The target is a carrier domain-containing protein from unclassified Verrucomicrobiota.

Target sequence, possibly a single domain of the protein: MTNTAQRVRELAAEEFQVSANEVQPTSGPEDIKGWDSTAHMRLMARIEETFSVSLDIEEIVEMVTIQAIIDTIKAKIGKS

Starting antibody Fv, with heavy chain (HC) and light chain (LC) each numbered sequentially: VH: QVQLQQPGAELVKPGASVKLSCKASGYTFTKHMMHWVKQRPGHGLEWIGEINTHSGRTNYNEKIQKKATLTADKSSSTAFMQLSSLTSEDSAVYYCARGISIFLIDVWGAGTTVTVSS VL: DILLTQSPAILSVSPGERVSFSCRASQSGLIFFHWYQQRTNGSPRLLIKYFQLLDSGIPSRFSGSGSGTDFTLSINSVESEDIANYYCQQEDGNYITFGSGTKLEIK

Predicted complex (target, then binder):
């Protein structure tokens, strides 16, 4: 388990108000009740802060599974 | 190849109910919300509500009188909207439309024209 | 509640002209914003998603801009196939609303 993947799962569980066990790599908004557009945008802001990255709208709207979020962060920080 | 198939027309009497169907193909039905939208002749678009086709959870437009009940059948990849206690004001085109998650409506059916008349 | 007001109700232009469609939200707080085209006897078609991104297959003559409460759809050189009604749409985390619509006519 990478530091990025663990941190993303923790942040998502907090923002979506679910347990970390409910946050799976394939999970999307249809799988997690608390994953609405408001919670999505709050999560994006916390990701920018936590990982010191800048996300544009094209990236934000494609980050709709936990794995997609992890992959985007890794691409932004270079080689994690 | 994403398609939403709706019957073209329904003629119904005042006070009756009608159940409109929307058969999805070309994608995984349970991975996407389904929305329903009303359009009366000469009027704009009015969002009726949405259903999570995986869980069956619904969210309705609370600013209008509730006439609709949304359901989904996973085995046939078909969403349904039942309209009850119909009046002439319910005569409209009713669209189903696919949501990509809860954020975007991207594909629309051709619509079903419901005519309520004596 | 966020109401979307589109103006004008009708735009009448010559082929090749640039045209802009205005959509104004009654208050801030919307999360996502999109534009749709609906030709006569057709169903709505997604044009611009997420404020400014072209949907797949949409000609590059279409563009979207704006933020806060004021949003604009533009066609930089109108073609006859663009005759349609145009609707803005917002989502505020709970509900979806559509604008009143603007009809594009070609002289």
């Amino acid at each position: 388990m990478t530091n990025t993947a663990q941190r993303v799962r923790e942040l998502a569980a907090e923002e979506f108000q679910v347990s970390a066990n409910e946050v799976q790599p394939t999970s999307g908004p249809e799988d997690i009740k608390g994953w609405d557009s408001t919670a999505h945008m709050r999560l994006m802001a916390r990701i920018e802060e936590t990982f010191s990255v800048s996300l544009d709208i094209e990236e934000i709207v494609e980050m709709v599974t936990i794995q997609a979020i992890i992959d985007t962060i890794k691409a932004k920080i270079g080689k994690s | 190849q994403v398609q939403l198939q709706q019957p073209g027309a329904e003629l119904v009497k005042p006070g009756a109910s009608v159940k409109l169907s929307c058969k999805a193909s070309g994608y995984t039905f349970t991975k996407h919300m389904m929305h329903w939208v009303k359009q009366r002749p000469g009027h704009g678009l009015e969002w009726i509500g949405e259903i999570n086709t995986h869980s069956g959870r619904t969210n309705y437009n609370e600013k209008i009188q509730k006439k609709a009940t949304l359901t989904a059948d996973k085995s046939s990849s078909t969403a349904f909207m039942q309209l009850s206690s119909l009046t002439s004001e319910d005569s409209a085109v009713y669209y189903c439309a696919r949501g990509i998650s809860i954020f975007l409506i991207d594909v629309w059916g051709a619509g079903t024209t419901v005519t309520v008349s004596s | 509640d966020i109401l979307l007001t589109q103006s004008p109700a009708i735009l009448s232009v010559s082929p090749g002209e640039r045209v802009s469609f205005s959509c104004r939200a009654s208050q801030s707080g919307l999360i996502f914003f999109h534009w749709y085209q609906q030709r006569t006897n057709g169903s709505p078609r997604l044009l611009i998603k997420y404020f400014q991104l072209l949907d797949s297959g949409i000609p590059s003559r279409f563009s979207g801009s704006g933020s806060g409460t004021d949003f604009t759809l533009s066609i930089n050189s109108v073609e006859s196939e663009d005759i349609a009604n145009y609707y803005c749409q917002q989502e505020d985390g709970n509900y979806i609303t559509f604008g009143s619509g603007t009809k594009l006519e070609i002289k």

Every structure and effect described here is a computational prediction, with no laboratory measurement behind it.

## Variant 1: CDR-H2, H3, L2 and L3

The first variant combines HC Arg57→Tyr, HC Gly99→Ile, LC Gln52→Arg and LC Asp92→Leu. Their predicted effect on binding, judged against the starting design, is an improvement.

HC Arg57 lies against target Lys33, pairing two positive charges. Tyrosine removes that repulsion, though it makes no steady contact here. LC Gln52 only grazes target Ile57, whereas arginine packs against it and forms a salt bridge with neighboring Glu58, suiting a helix that offers a hydrocarbon and an acid side by side. LC Leu92 gains a light touch on target Ser37 and Thr38, and HC position 99 has no steady contact before or after. Better charge matching is a plausible explanation, but no substitution is tested alone. All four carry forward into the reference, the best design so far.

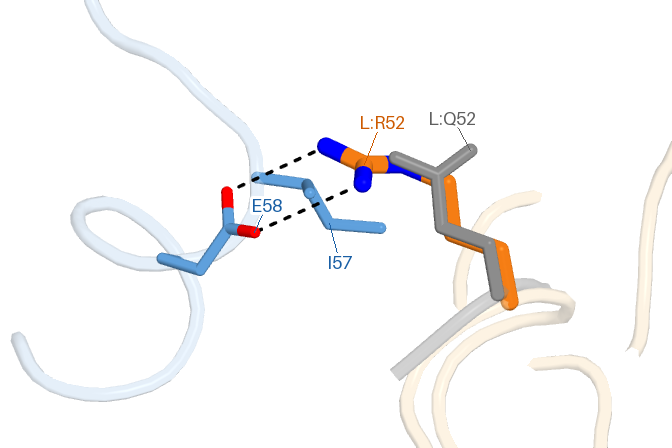
LC Gln52→Arg beside target Ile57 and Glu58, with the old side chain in gray, the new one in orange and target residues in blue. In every panel, a dashed line is a polar contact in that particular model; some don't hold up in repeat predictions, and the text doesn't count them.

## Variant 2: CDR-H3, L1 and L2

This variant carries HC Ile102→Val, HC Phe103→Asn, LC Ile31→Tyr and LC Leu53→Gly. Put simply, it is predicted to hold the target about as tightly as the reference does.

HC Ile102 packs on target Pro29, His40, Val61 and Val64, of which the shorter valine keeps only His40. HC Phe103 covers target Pro29, Trp35, Asp36, Ser37 and His40, while asparagine merely brushes Ser37. LC Gly53 gives up the leucine's contact with target Glu58. On the other side of the balance, LC Tyr31 keeps target Met41 and exchanges Ile57 for Ser37 and Thr38, LC Phe32 reaches target Ile57 and Val61, and LC Asn94 hydrogen-bonds to target Asp36. These gains may offset the lost packing. The reference is unchanged.

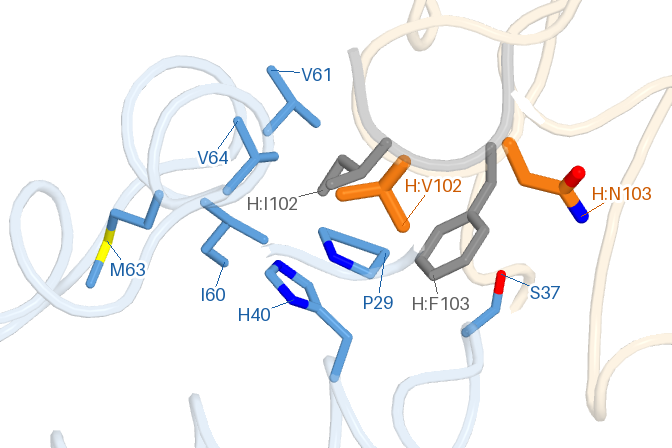
HC Ile102→Val and HC Phe103→Asn, with target residues including Pro29, Ser37, His40, Val61 and Val64.

## Variant 3: HC 102 and LC 52

In the presence of HC Ile102→Val and LC Arg52→Asn, predicted binding is diminished.

This time the valine retains target His40, Val61 and Val64, losing only Pro29. LC Asn52, short and uncharged, keeps neither the packing on target Ile57 nor the salt bridge with Glu58. LC Tyr50 also loses target Ile57, and HC Phe103 loses target Trp35. Since the valine also appears in the neutral variant 2, the missing arginine is the likelier cause, though this is not isolated. Neither substitution is kept.

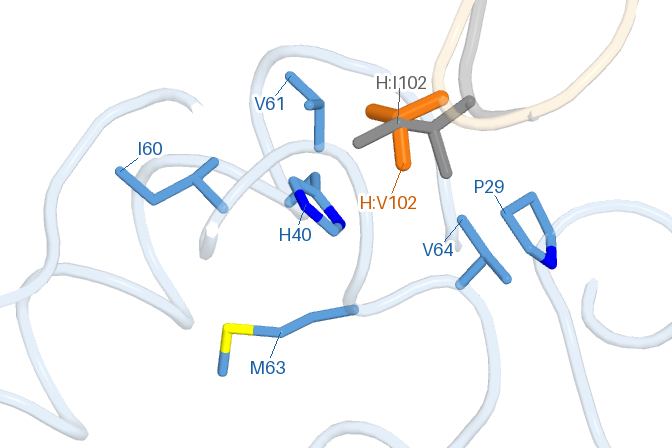
HC Ile102→Val, with target residues including Pro29, His40, Val61 and Val64.

## Variant 4: LC 30

Summary for LC Leu30→Ser, in CDR-L1: a predicted improvement.

The leucine has no steady target contact, and the serine only skims target Met41. The more telling changes are nearby. LC Ile31 adds packing on target Ile60, and LC Gly93 gains a backbone-to-backbone hydrogen bond with target Ser37. Meanwhile, HC Ile102 loses target Pro29, and LC Glu91 loses its hydrogen bond to target Ser37. A small polar residue may let the light-chain loops settle more favorably against the target. As the only change, the serine earns the credit and enters the reference.

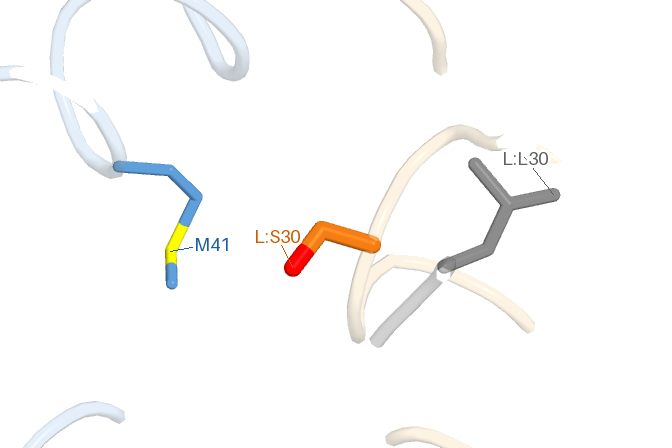
LC Leu30→Ser beside target Met41.

## Variant 5: LC 31 and 93

The predicted effect of LC Ile31→Lys and LC Gly93→Ile on binding, judged against the reference, is a large reduction.

The variant has no reliable modelled position on the target, so only the old contacts offer clues. LC Ile31 rests on a hydrophobic patch of target Met41, Ile57 and Ile60, an unlikely home for a charged lysine. LC Gly93 hydrogen-bonds through its backbone to target Ser37 and Thr38, a close approach that a branched side chain could obstruct. Either change could be responsible, and both are dropped.

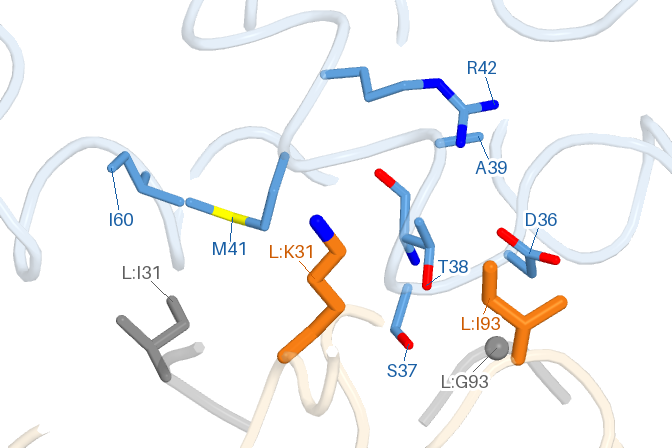
LC Ile31→Lys and LC Gly93→Ile laid onto the reference pose, with target residues including Ser37, Thr38, Met41 and Ile60.

## Variant 6: HC 31 and 103

With HC Lys31→Arg and HC Phe103→Thr, the binder is expected to stick to the target about as well as before.

In CDR-H1, the arginine turns a faint contact with target Glu30 into a salt bridge. The threonine surrenders the phenylalanine's broad packing and just touches target Ser37. Other contacts rearrange: HC Ser101 hydrogen-bonds to the backbone of target Val61 and LC Glu91 to target Ser37, while the LC Ile31 and Gly93 contacts gained in variant 4 disappear. As in variant 2, the aromatic ring seems replaceable when new contacts arise elsewhere. The reference stays as it is.

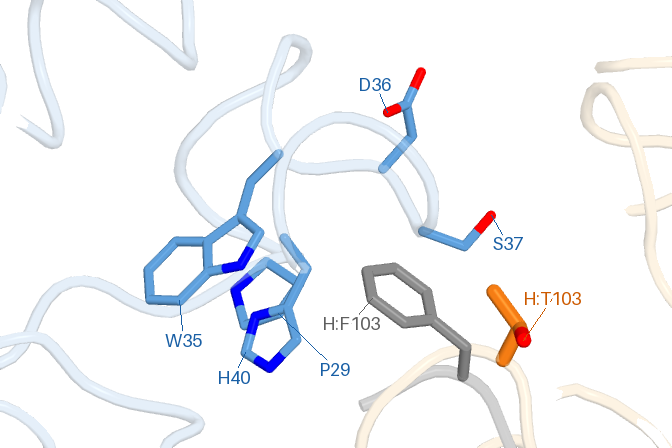
HC Phe103→Thr, with target Pro29, Trp35, Asp36, Ser37 and His40.

## Variant 7: HC 52 and LC 30

When HC Asn52→Trp and LC Ser30→Tyr are present, modelled binding is greatly diminished.

HC Asn52, in CDR-H2, hydrogen-bonds to the backbone of target Glu30. Tryptophan packs against that residue but loses the bond. LC Tyr30, like the original leucine, finds no steady contact. LC Ile31 also loses target Ile57 and Ile60, and HC Phe103 loses target His40, suggesting that the added bulk disturbs the wider fit. This agrees with a preference for a small residue at LC 30, although the tryptophan may contribute as much or more. Neither is retained.

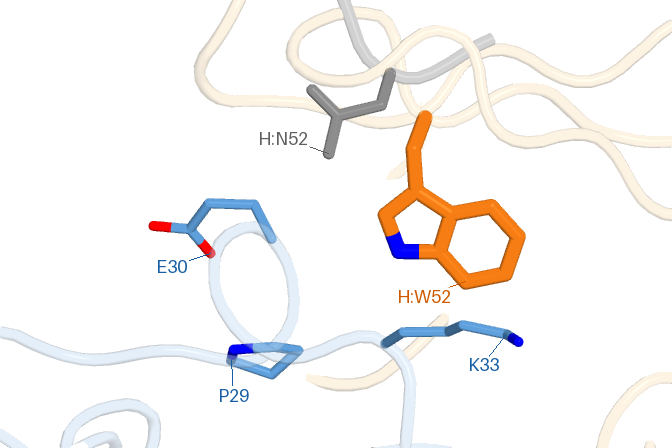
HC Asn52→Trp, with target Pro29, Glu30 and Lys33.

## Variant 8: CDR-H2, H3 and L1

Summary for HC Tyr57→Asp, HC Ile102→Tyr, HC Phe103→Ser and LC Ile31→Leu: a large predicted setback.

No dependable arrangement of the complex emerges. In the current reference, HC Tyr57 packs on and hydrogen-bonds to target Lys33, and HC Ile102 sits against target His40, Val61, Met63 and Val64. A tyrosine may be too large for the latter site. Serine also removes the ring at HC 103, and leucine reshapes the LC contact with the target's hydrophobic patch. With so much altered together, the cause cannot be assigned, and the set is discarded.

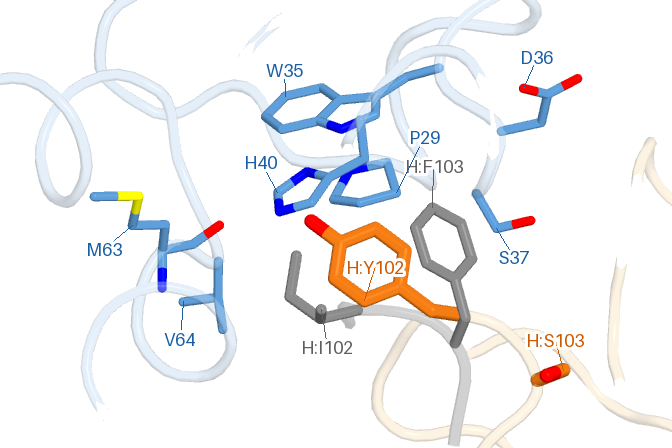
HC Ile102→Tyr and HC Phe103→Ser laid onto the reference pose, with target residues including Pro29, Trp35, His40, Met63 and Val64.

## Variant 9: CDR-H2, H3 and L3

Judged against the reference, the computed effect of HC Tyr57→Asp, HC Ile102→Leu, HC Phe103→Gly and LC Asn94→Ser is a reduction in binding.

HC Asp57 forms a salt bridge with target Lys33. HC Gly103 makes no steady contact, and HC Leu102 shifts toward the vacated surface, packing on target Pro29, Trp35, Asp36 and His40 while leaving Val61, Met63 and Val64. LC Ser94 loses the asparagine's slight contact with target Asp36, and LC Gly93 loses its bond to target Thr38 and its backbone-to-backbone bond with Ser37. The new charge pair apparently cannot make up for these losses. Nothing carries forward.

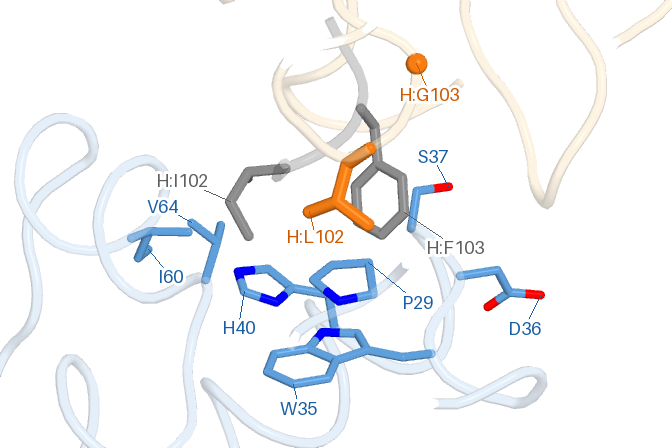
HC Ile102→Leu and HC Phe103→Gly, with target residues including Pro29, Trp35, Asp36, His40 and Val64.

## Variant 10: LC 92

In short, LC Leu92→Phe is predicted to leave the binder's grip on the target about the same.

The leucine lightly touches target Ser37 and Thr38. Phenylalanine packs on Thr38, but neighboring LC Gly93 loses its backbone hydrogen bond to that same residue. The two changes may roughly cancel, and the reference keeps leucine.

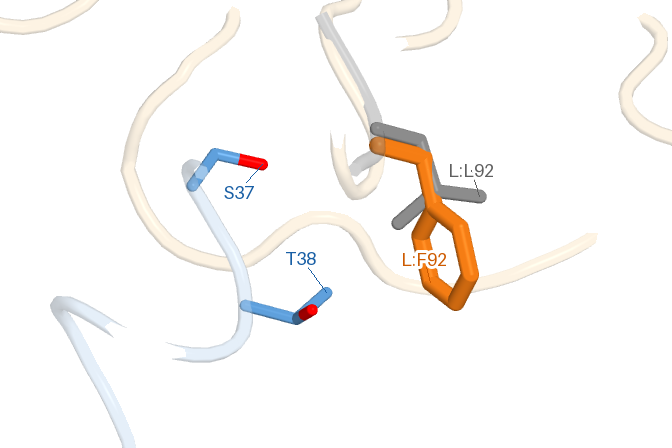
LC Leu92→Phe beside target Ser37 and Thr38.

## Variant 11: HC 100 and 102

In the presence of HC Ile100→Ala and HC Ile102→Leu, predicted binding is enhanced.

HC position 100 has no steady target contact with either side chain. HC Leu102 keeps target His40 and Val61 but drops Met63 and Val64, so the contacts do not explain the gain. Replacing two β-branched residues might ease the conformation of CDR-H3. The leucine also occurs in the less favorable variant 9, so its value may depend on its neighbors, or the alanine may be responsible. Both join the reference.

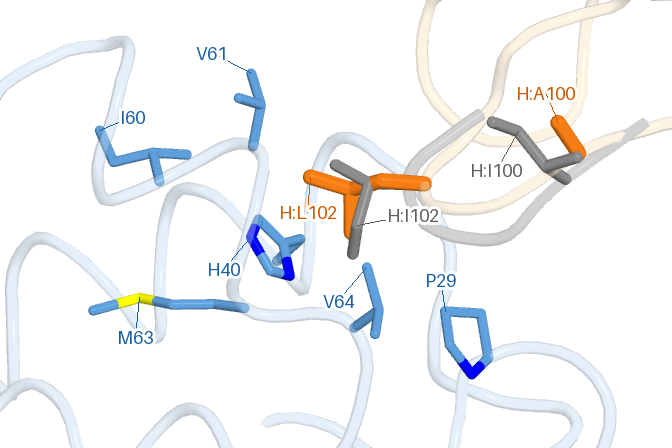
HC Ile100→Ala and HC Ile102→Leu, with target residues including His40, Val61, Met63 and Val64.

## Variant 12: HC 101

Summary for HC Ser101→Gly: a neutral change in predicted binding.

The serine packs on target Val64, which glycine only grazes, and LC Leu53 loses its contact with target Ile57. Neither contact seems to contribute much in this setting. Serine remains in the reference.

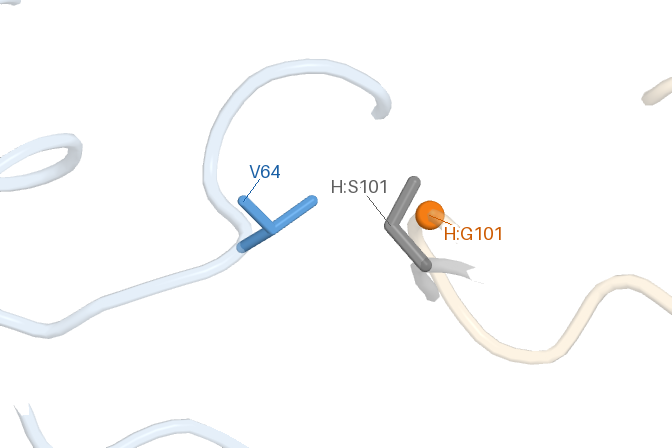
HC Ser101→Gly beside target Val64.

## Variant 13: CDR-H3, L1 and L3

The expected effect of HC Leu102→His, LC Ile31→Trp, LC Glu91→Ser and LC Gly93→Tyr, relative to the reference, is a large reduction in binding.

The binder cannot be placed on the target with confidence. Histidine brings a polar ring to the site where leucine meets target His40 and Val61, and tryptophan adds bulk where isoleucine meets target Ile57 and Ile60. LC Glu91 has only a marginal contact with target Ser37 to lose. As in variant 5, LC Gly93 acquires a large side chain that could block its backbone bonds, but both variants also alter LC 31, so the two positions cannot be separated. The reference stands.

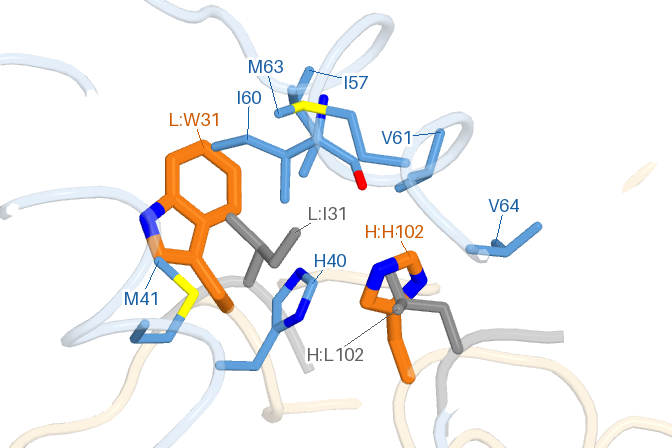
HC Leu102→His and LC Ile31→Trp, with target residues including His40, Met41, Ile57, Ile60 and Val61.

## Variant 14: CDR-H3 and L2

Taken together, HC Leu102→Pro, LC Tyr50→Ser, LC Arg52→Lys and LC Leu53→Phe are predicted to make the binder stick far less tightly.

Again the bound geometry is too uncertain to read. In the reference, all three LC residues pack on target Ile57, with LC Tyr50 also covering target Val61 and LC Arg52 pairing with target Glu58. Serine removes the aromatic surface, lysine keeps the charge but changes its reach and shape, and phenylalanine adds bulk. Proline may also distort CDR-H3. Any of these could contribute, and none is adopted.

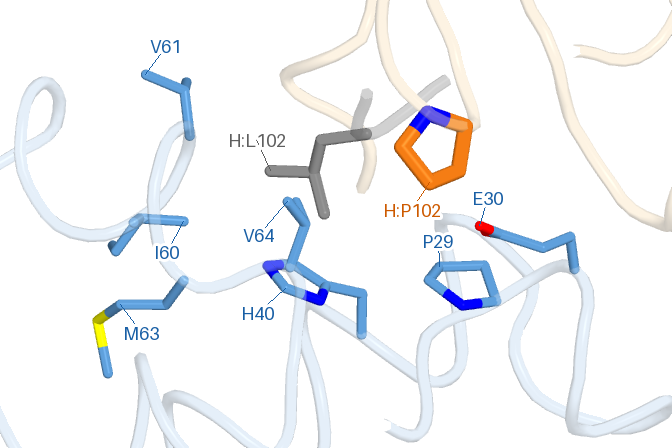
HC Leu102→Pro, with target residues including Pro29, His40, Val61 and Val64.

## Variant 15: HC 55

With HC Ser55→Asn in place, modelled binding appears essentially unaffected.

Neither side chain makes steady contact with the target, so an exchange of small polar residues at this CDR-H2 position would be expected to matter little. The reference keeps serine.

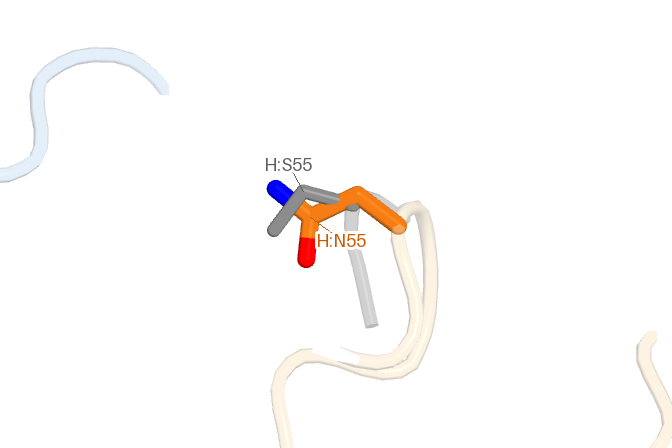
HC Ser55→Asn, with no target residue close enough to be drawn.

## The resulting design

The best design is variant 11, which has a confidently modelled interface and is predicted to bind far better than the starting antibody. It carries HC Arg57→Tyr, Gly99→Ile, Ile100→Ala and Ile102→Leu, together with LC Leu30→Ser, Gln52→Arg and Asp92→Leu.

Final sequence: VH: QVQLQQPGAELVKPGASVKLSCKASGYTFTKHMMHWVKQRPGHGLEWIGEINTHSGYTNYNEKIQKKATLTADKSSSTAFMQLSSLTSEDSAVYYCARIASLFLIDVWGAGTTVTVSS VL: DILLTQSPAILSVSPGERVSFSCRASQSGSIFFHWYQQRTNGSPRLLIKYFRLLDSGIPSRFSGSGSGTDFTLSINSVESEDIANYYCQQELGNYITFGSGTKLEIK

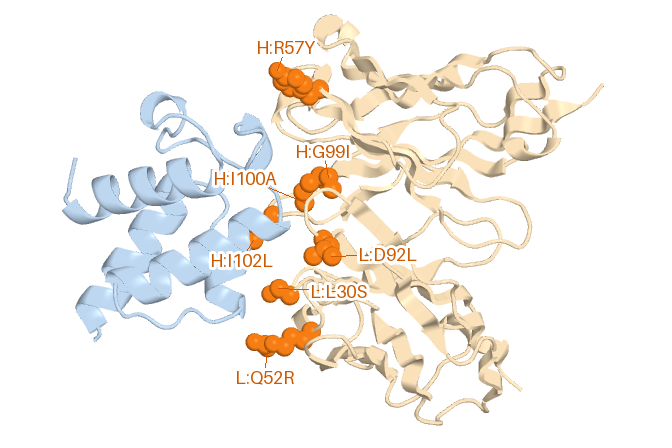
The whole final complex, with the target in pale blue, the binder in pale orange and side chains that differ from the start as orange spheres.

## What the target asks of a binder

The predictions favor hydrophobic cover for the target helix bearing Ile57, Ile60 and Val61, supplied by LC Ile31, Tyr50, Phe51 and Leu53, with LC Arg52 adding both packing and a salt bridge to target Glu58. Around target Ser37 and Thr38, they favor a close backbone approach by LC Gly93, while LC Phe32 packs on target Ser37 and Met41. A small serine at LC 30, the only individually demonstrated gain, seems to assist this fit.

On the heavy chain, they favor a medium-sized aliphatic residue at 102 against target His40 and Val61, paired in the best design with alanine at 100. HC Asn52 provides a hydrogen bond to the backbone of target Glu30. HC Phe103 covers target Pro29, Trp35, Asp36, Ser37 and His40, although smaller polar residues are tolerated there when other contacts appear.

The changes to avoid are inferred from combined substitutions and are therefore less certain. They include a positive charge facing target Lys33, bulk at LC 30, LC 93 or HC 52, lysine or tryptophan at LC 31, a ring or proline at HC 102, and loss of the CDR-L2 contacts with target Ile57 and Glu58. An added salt bridge or packing contact does not ensure better predicted binding when existing packing or backbone hydrogen bonds are lost along the way.